The binder, a nanobody, covered a largely helical surface of the helix-turn-helix domain-containing protein InsJ-like, from insertion element IS150 of Bacillota. On this surface, aliphatic and aromatic side chains lay among charged ones. All structures and effects described here came from computational prediction, and none was confirmed by experiment.

Target sequence: MIDMIQKQNILLSYYREGKSQREIEAMTGIARKTISKYIREYEQWRQEVEMSEKHSDIGELIQAIVEAPTYRWT

Starting binder: QVQLVESGGGSVQAGGSLRLSCAASGVSDLLLLMGWFRQAPGKQREFVAAIRVFGGPTYYADSVKGRFTITRDNAKNTMYLQMDSLKPEDTAVYYCNALTMDSNNRHYSYWGQGTQVTVSS

Backbone model:
């Protein structure tokens, strides 16, 4: 079972606190493979959003994302 | 259950400033994005600003760039919108929005009740 609060805290540690994946592993005991997976999943989402930005106004893109009933993962 | 509570709205004269806050509670999924939207009477809700929770650029509608600043306190799941150089056309109900993702990579959007901002000329 994925602990989503733990996943959130890992991503905050990496992106906002600037900790390395090794530091996060040492602090949390979570395998680096799992930490890397969480980072990759977030980066895929981010890249998908940024690719769409090249073809449309940012406001329209964000409005469409928040108004869609479901988001399709590809 | 996710709850978003906006605060900081009010009335100011043109050229004035306001700071909106949005506190998120009950979030059990991954929180990806928070943003502000606004709706004037009889108009469609429109995007104002957004911030990514984990890092990256902030986003602004062209009509507010240079005047509005979105920030976030990561420890508190609280987002702020600093609104400077306010114009009468900024008059609207401002809504906080949060975008989450569950463990199956499905997205969900949540809205606050709104806070009124009124700018007099």
């Amino acid at each position: 079972m994925i602990d989503m609060i733990q996943k959130q805290n890992i991503l905050l540690s990496y992106y906002r606190e600037g900790k390395s994946q090794r530091e996060i592993e040492a602090m949390t005991g979570i395998a680096r493979k799992t930490i890397s997976k969480y980072i990759r999943e977030y980066e895929q989402w981010r890249q998908e959003v940024e690719m769409s930005e090249k073809h449309s106004d940012i406001g329209e893109l964000i409005q469409a994302i928040v108004e869609a009933p479901t988001y399709r993962w590809t | 259950q996710v709850q978003l509570v906006e605060s900081g709205g009010g009335s100011v004269q043109a050229g004035g400033s306001l700071r909106l806050s949005c506190a998120a509670s009950g979030v059990s999924d991954l929180l990806l994005l928070m943003g502000w939207f606004r709706q004037a009477p009889g108009k469609q809700r429109e995007f104002v600003a957004a911030i990514r929770v984990f890092g990256g650029p902030t986003y602004y509608a062209d009509s507010v760039k240079g005047r509005f600043t979105i920030t976030r306190d990561n420890a508190k799941n609280t987002m702020y919108l600093q609104m400077d150089s306010l114009k009468p056309e900024d008059t609207a109900v401002y809504y906080c929005n949060a975008l989450t993702m569950d463990s199956n990579n499905r997205h969900y959007s949540y809205w606050g009740q709104g806070t009124q901002v009124t700018v007099s000329s």

Residues are numbered sequentially along each chain, without an antibody numbering scheme. Each candidate was built on and compared with the baseline, the best design up to that point.

The G55P variant was predicted to bind less tightly than the baseline. In CDR2, G55 had only grazed target R16 and Y42, and with proline the complex could not be placed reliably. Proline restricts the backbone and removes its amide hydrogen, which this loop may not have tolerated.

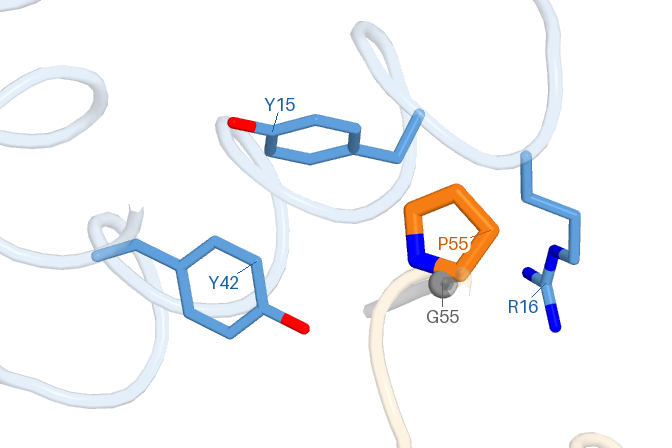
G55P is shown near target Y15, R16 and Y42, with the old side chain in gray, the new one in orange and target residues in blue. Here and below, any dashes link polar atoms that lie close in one sampled model; only those that persist from model to model count as bonds in the text.

Given L32V and M101L together, the binder was expected to bind worse. L32 in CDR1 had rested against target Y42 and W45, while M101 in CDR3 lay at the edge of target M4. The variant had no dependable binding geometry. Valine may have been too short to reach the aromatic pair, although neither substitution was tested separately.

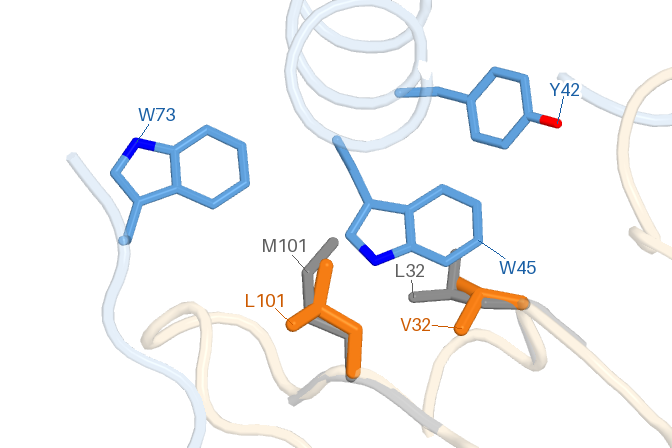
L32V and M101L are overlaid on the earlier design's pose, with target Y42, W45 and W73.

The pair R52K and S103R appeared to disfavor binding in the prediction. R52 in CDR2 had formed a salt bridge with target E50 and a backbone hydrogen bond to R16, while lying against the like-charged R46. S103 in CDR3 had only brushed target I2 and M4. The variant's position was uncertain, so the loss could not be traced to either site, though keeping a positive charge at 52 was not enough to prevent it.

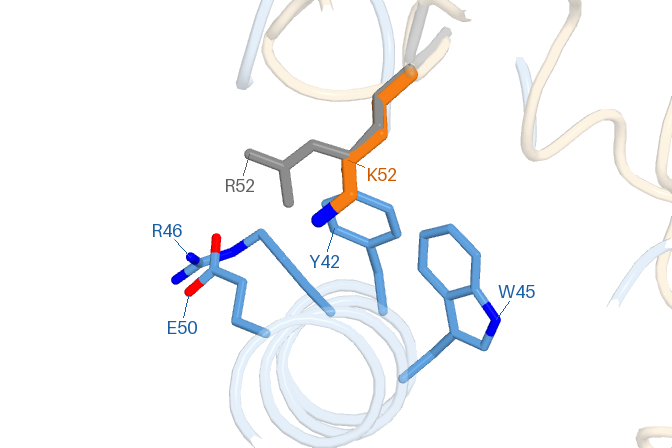
R52K is overlaid on the earlier design's pose, with target Y42, W45, R46 and E50.

Applied together, D102I and H107F were predicted to be detrimental. In CDR3, D102 had scarcely met target M4, whereas H107 both lay against target W45 and hydrogen-bonded to it. No convincing arrangement emerged. Phenylalanine cannot make that side-chain hydrogen bond, a plausible cause, but D102I may also have contributed.

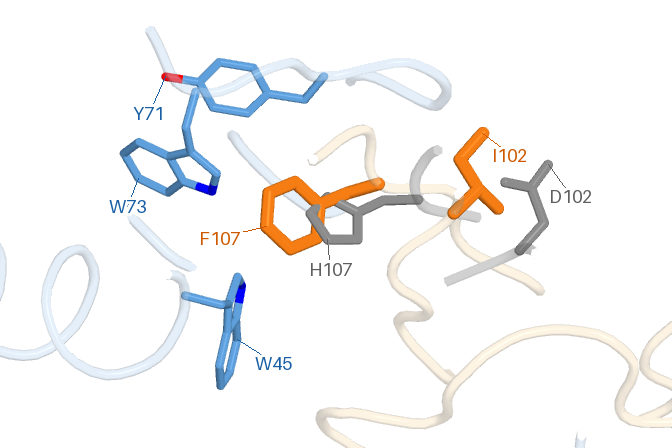
D102I and H107F are shown with target W45, Y71 and W73.

The D29S variant was computed to bind about as tightly as the baseline and was not retained. Aspartate and serine at this CDR1 position both merely skirted target M4 and Q8, suggesting that the charge mattered little.

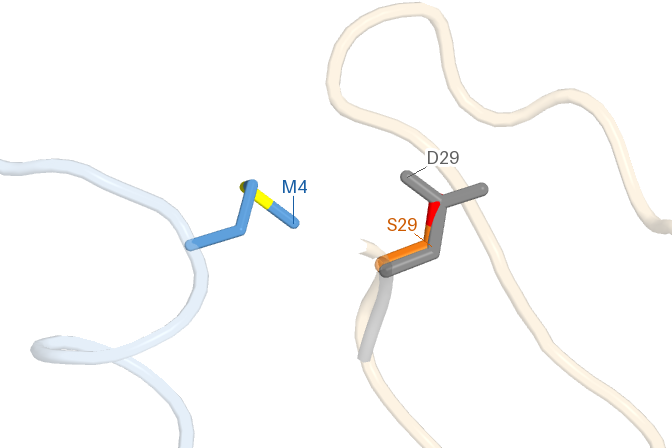
D29S is shown beside target M4.

With F54Y, the binder was expected to bind worse. F54 in CDR2 had nestled among target Q8, L11, L12, Y15 and Y42, and the tyrosine variant did not dock with confidence. The added hydroxyl may have lacked room or a hydrogen-bond partner in this largely nonpolar pocket.

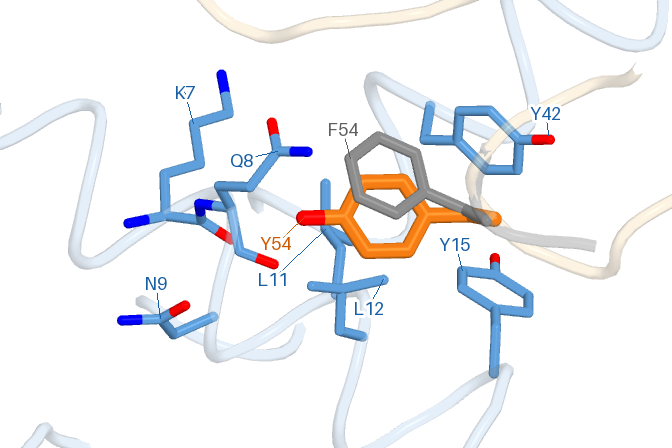
F54Y is overlaid on the earlier design's pose, with target K7, Q8, N9, L11, L12, Y15 and Y42.

Taken together, F54I and Y59F appeared unfavorable for modelled binding. Isoleucine replaced the flat ring in the same pocket with a smaller, branched group. Y59, also in CDR2, had contacted target E53, I58 and I62, and phenylalanine removed the hydroxyl available for its hydrogen bond to E53. The complex was poorly defined, and either change could have been responsible.

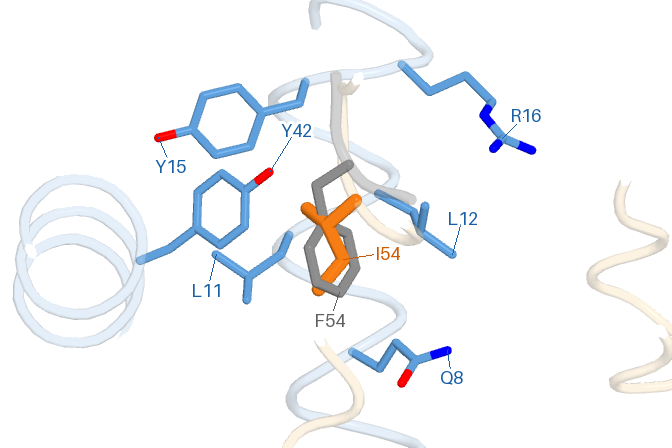
F54I is shown with target Q8, L11, L12, Y15, R16 and Y42.

The combination of A50G and S109D was predicted to harm binding. A50 in CDR2 had touched target I62, and S109 in CDR3 had sat against target V66, hydrogen-bonding to its backbone. No reliable complex was obtained. Deleting a methyl group and placing a charge beside valine could each have weakened this hydrophobic patch.

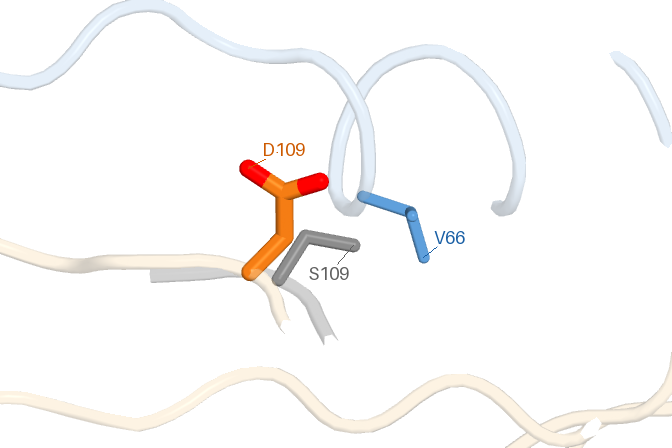
S109D is shown beside target V66.

The N105Y variant was predicted to bind less tightly than the baseline, which was still the starting design. N105 in CDR3 had made no persistent contact with the target, yet tyrosine left the binder's placement unresolved. The contacts did not explain this result.

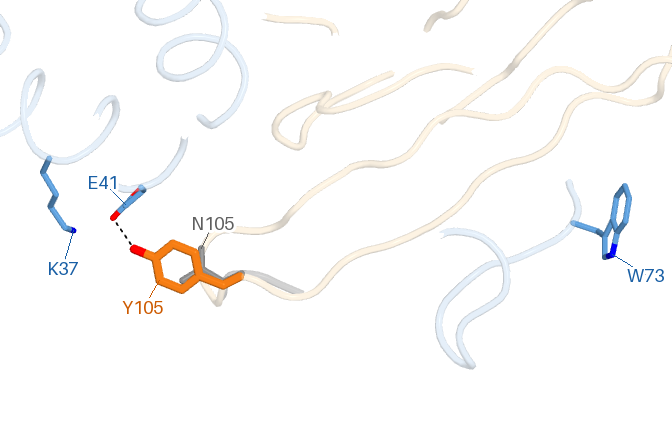
N105Y is shown with target K37, E41 and W73.

Given R52F, the binder was expected to bind far better, and this candidate became the baseline. F52 gave up the salt bridge to target E50 but kept the backbone hydrogen bond to R16 and lay against both W45 and R46. Nearby, binder F54 and G55 gained backbone hydrogen bonds to target R16 and R46, respectively, and binder P57 met target E50. A neutral ring probably relieved repulsion from R46 while fitting the tryptophan and the aliphatic part of the arginine.

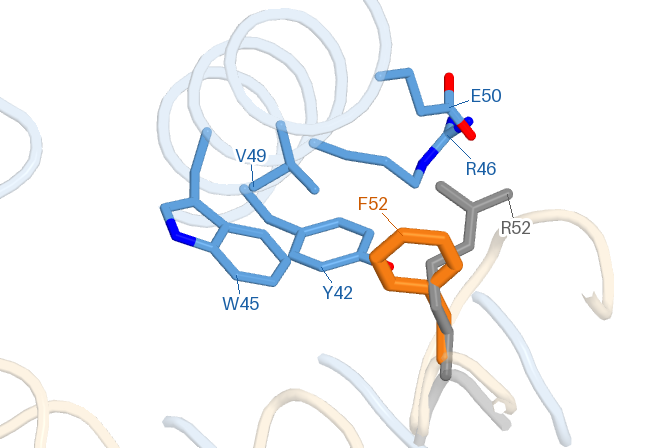
R52F is shown with target Y42, W45, R46, V49 and E50.

Together, L33I and G55R appeared to favor predicted binding, and both were carried forward. Position 33 in CDR1 switched from target I62 to W45. R55 kept the glycine's backbone hydrogen bonds to target Y42 and R46, and added contact with Y15 and a salt bridge to E43, despite the nearby charge of R46. Elsewhere, binder F52 reached target V49, N105 formed a main-chain hydrogen bond with target W73, and Y108 met target T70. Binder F47 lost target I62, and P57 and Y59 lost interactions with target E50. The salt bridge may have helped, but the gain belonged to the pair.

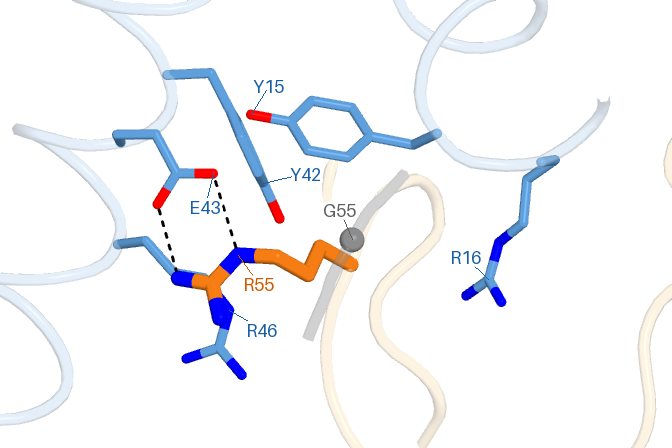
G55R is shown with target Y15, R16, Y42, E43 and R46.

Applied to this baseline, R55E and N105L were predicted to be detrimental. E55 still contacted target Y15 and Y42, but formed its salt bridge with R46 instead of E43. L105 lost the main-chain bond to target W73. Binder H107 also lost its main-chain bond to target Y71, and the contacts with V49 and T70 disappeared, although binder F47 regained I62. Loosening of CDR3 from the target's strand residues may therefore have mattered as much as the charge reversal.

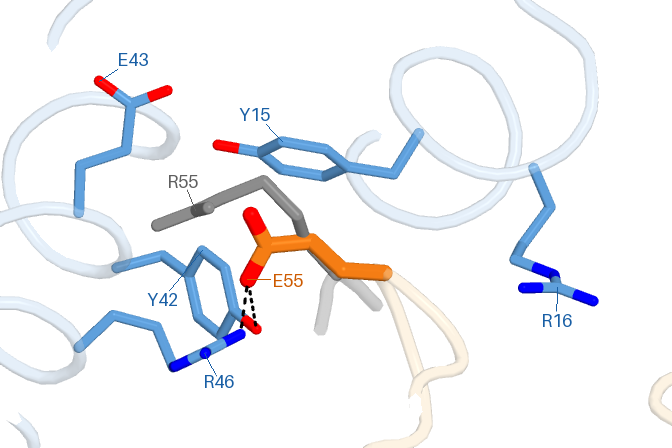
R55E is shown with target Y15, R16, Y42, E43 and R46.

The S28P variant was computed to bind about as tightly as the baseline, which stayed unchanged. S28 in CDR1 had only skimmed target M4 and I5, and proline skimmed M4 alone, consistent with a peripheral position.

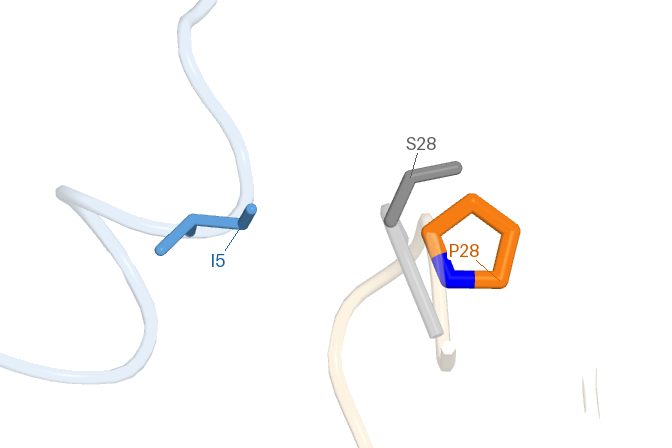
S28P is shown beside target I5.

With S28P and P57T together, the binder was expected to bind better, and this candidate became the baseline. P28 remained marginal, and position 57 in CDR2 exchanged a glancing contact with target R46 for one with E50. Binder R55 gained contact with R46 and a backbone hydrogen bond to target R16, while F52 and V53 lost theirs to R16. Binder Y59 recovered a hydrogen bond to E50, and A50 left target I62. Because S28P alone had been neutral, P57T was the likelier contributor, perhaps by letting CDR2 resettle, though it was never tested alone.

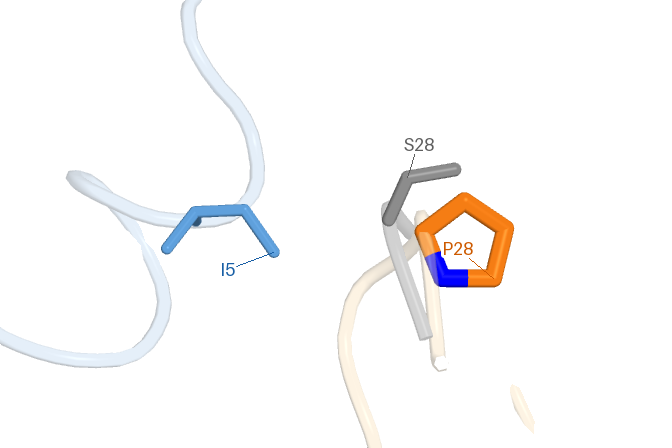
S28P is shown with target I5.

On its own, H107Y appeared neutral for modelled binding and was not adopted. Tyrosine preserved the histidine's contacts and hydrogen bonds with target W45 and Y71, and also reached I65. New contacts from binder R55, M101 and S103 to target Y42, W73 and M4, respectively, brought no clear benefit. Together with the earlier phenylalanine candidate, this suggested a preference for a ring able to hydrogen-bond.

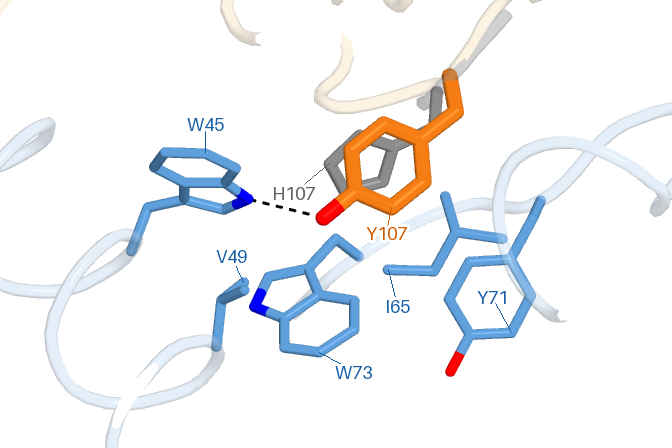
H107Y is shown with target W45, V49, I65, Y71 and W73.

L30F was predicted to be strongly detrimental. L30 in CDR1 had fitted against target K7, Q8 and L11, and phenylalanine kept these contacts while adding M4. The contacts alone did not account for so large a loss, although the bulkier ring may have fitted this helix face poorly.

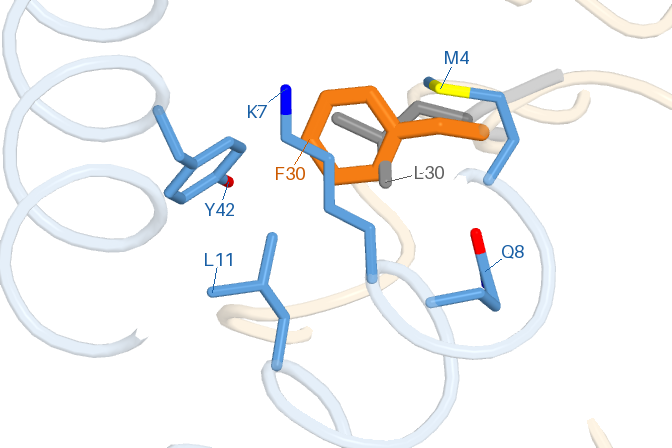
L30F is shown with target M4, K7, Q8, L11 and Y42.

The best design overall carried S28P, L33I, R52F, G55R and P57T. It was predicted to bind far better than the starting design, with a confidently modelled interface.

Best design: QVQLVESGGGSVQAGGSLRLSCAASGVPDLLLIMGWFRQAPGKQREFVAAIFVFRGTTYYADSVKGRFTITRDNAKNTMYLQMDSLKPEDTAVYYCNALTMDSNNRHYSYWGQGTQVTVSS

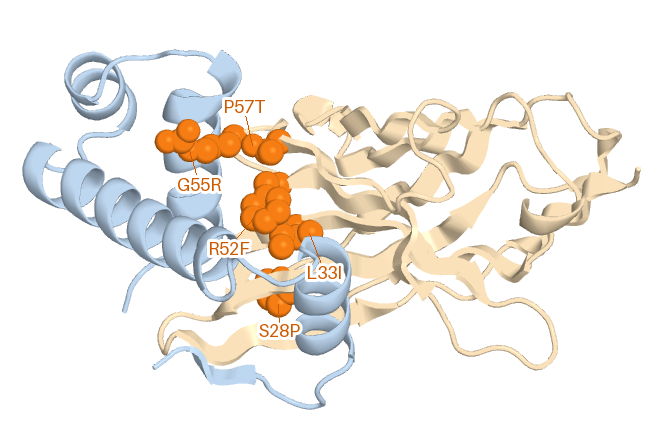
The whole final complex is shown with the target in pale blue, the binder in pale orange and the side chains that differ from the start as orange spheres.

The predictions favored close-fitting nonpolar side chains at the center of the interface. These were leucine at binder position 30 against target K7, Q8 and L11, phenylalanine at 54 in the pocket around L11, L12, Y15 and Y42, and phenylalanine at 52 against W45, R46, V49 and E50. Binder L32 and I33 also covered target W45, where a hydrogen-bonding ring, histidine or tyrosine, suited position 107. Arginine at 55, paired with target E43, and threonine at 57 were favored in combination with other substitutions. Binder F37, F47, Y59, L99, S109 and W111 covered the target helix from I58 to V66.

The predictions argued against a larger ring at 30, a hydroxyl on the ring at 54, proline at 55, tyrosine at 105 and a positive charge at 52 beside target R46. Evidence against shortening L32 or A50, removing the hydrogen-bonding groups at 59 or 107, or placing acidic residues at 55 or 109 was weaker, because it came only from paired substitutions.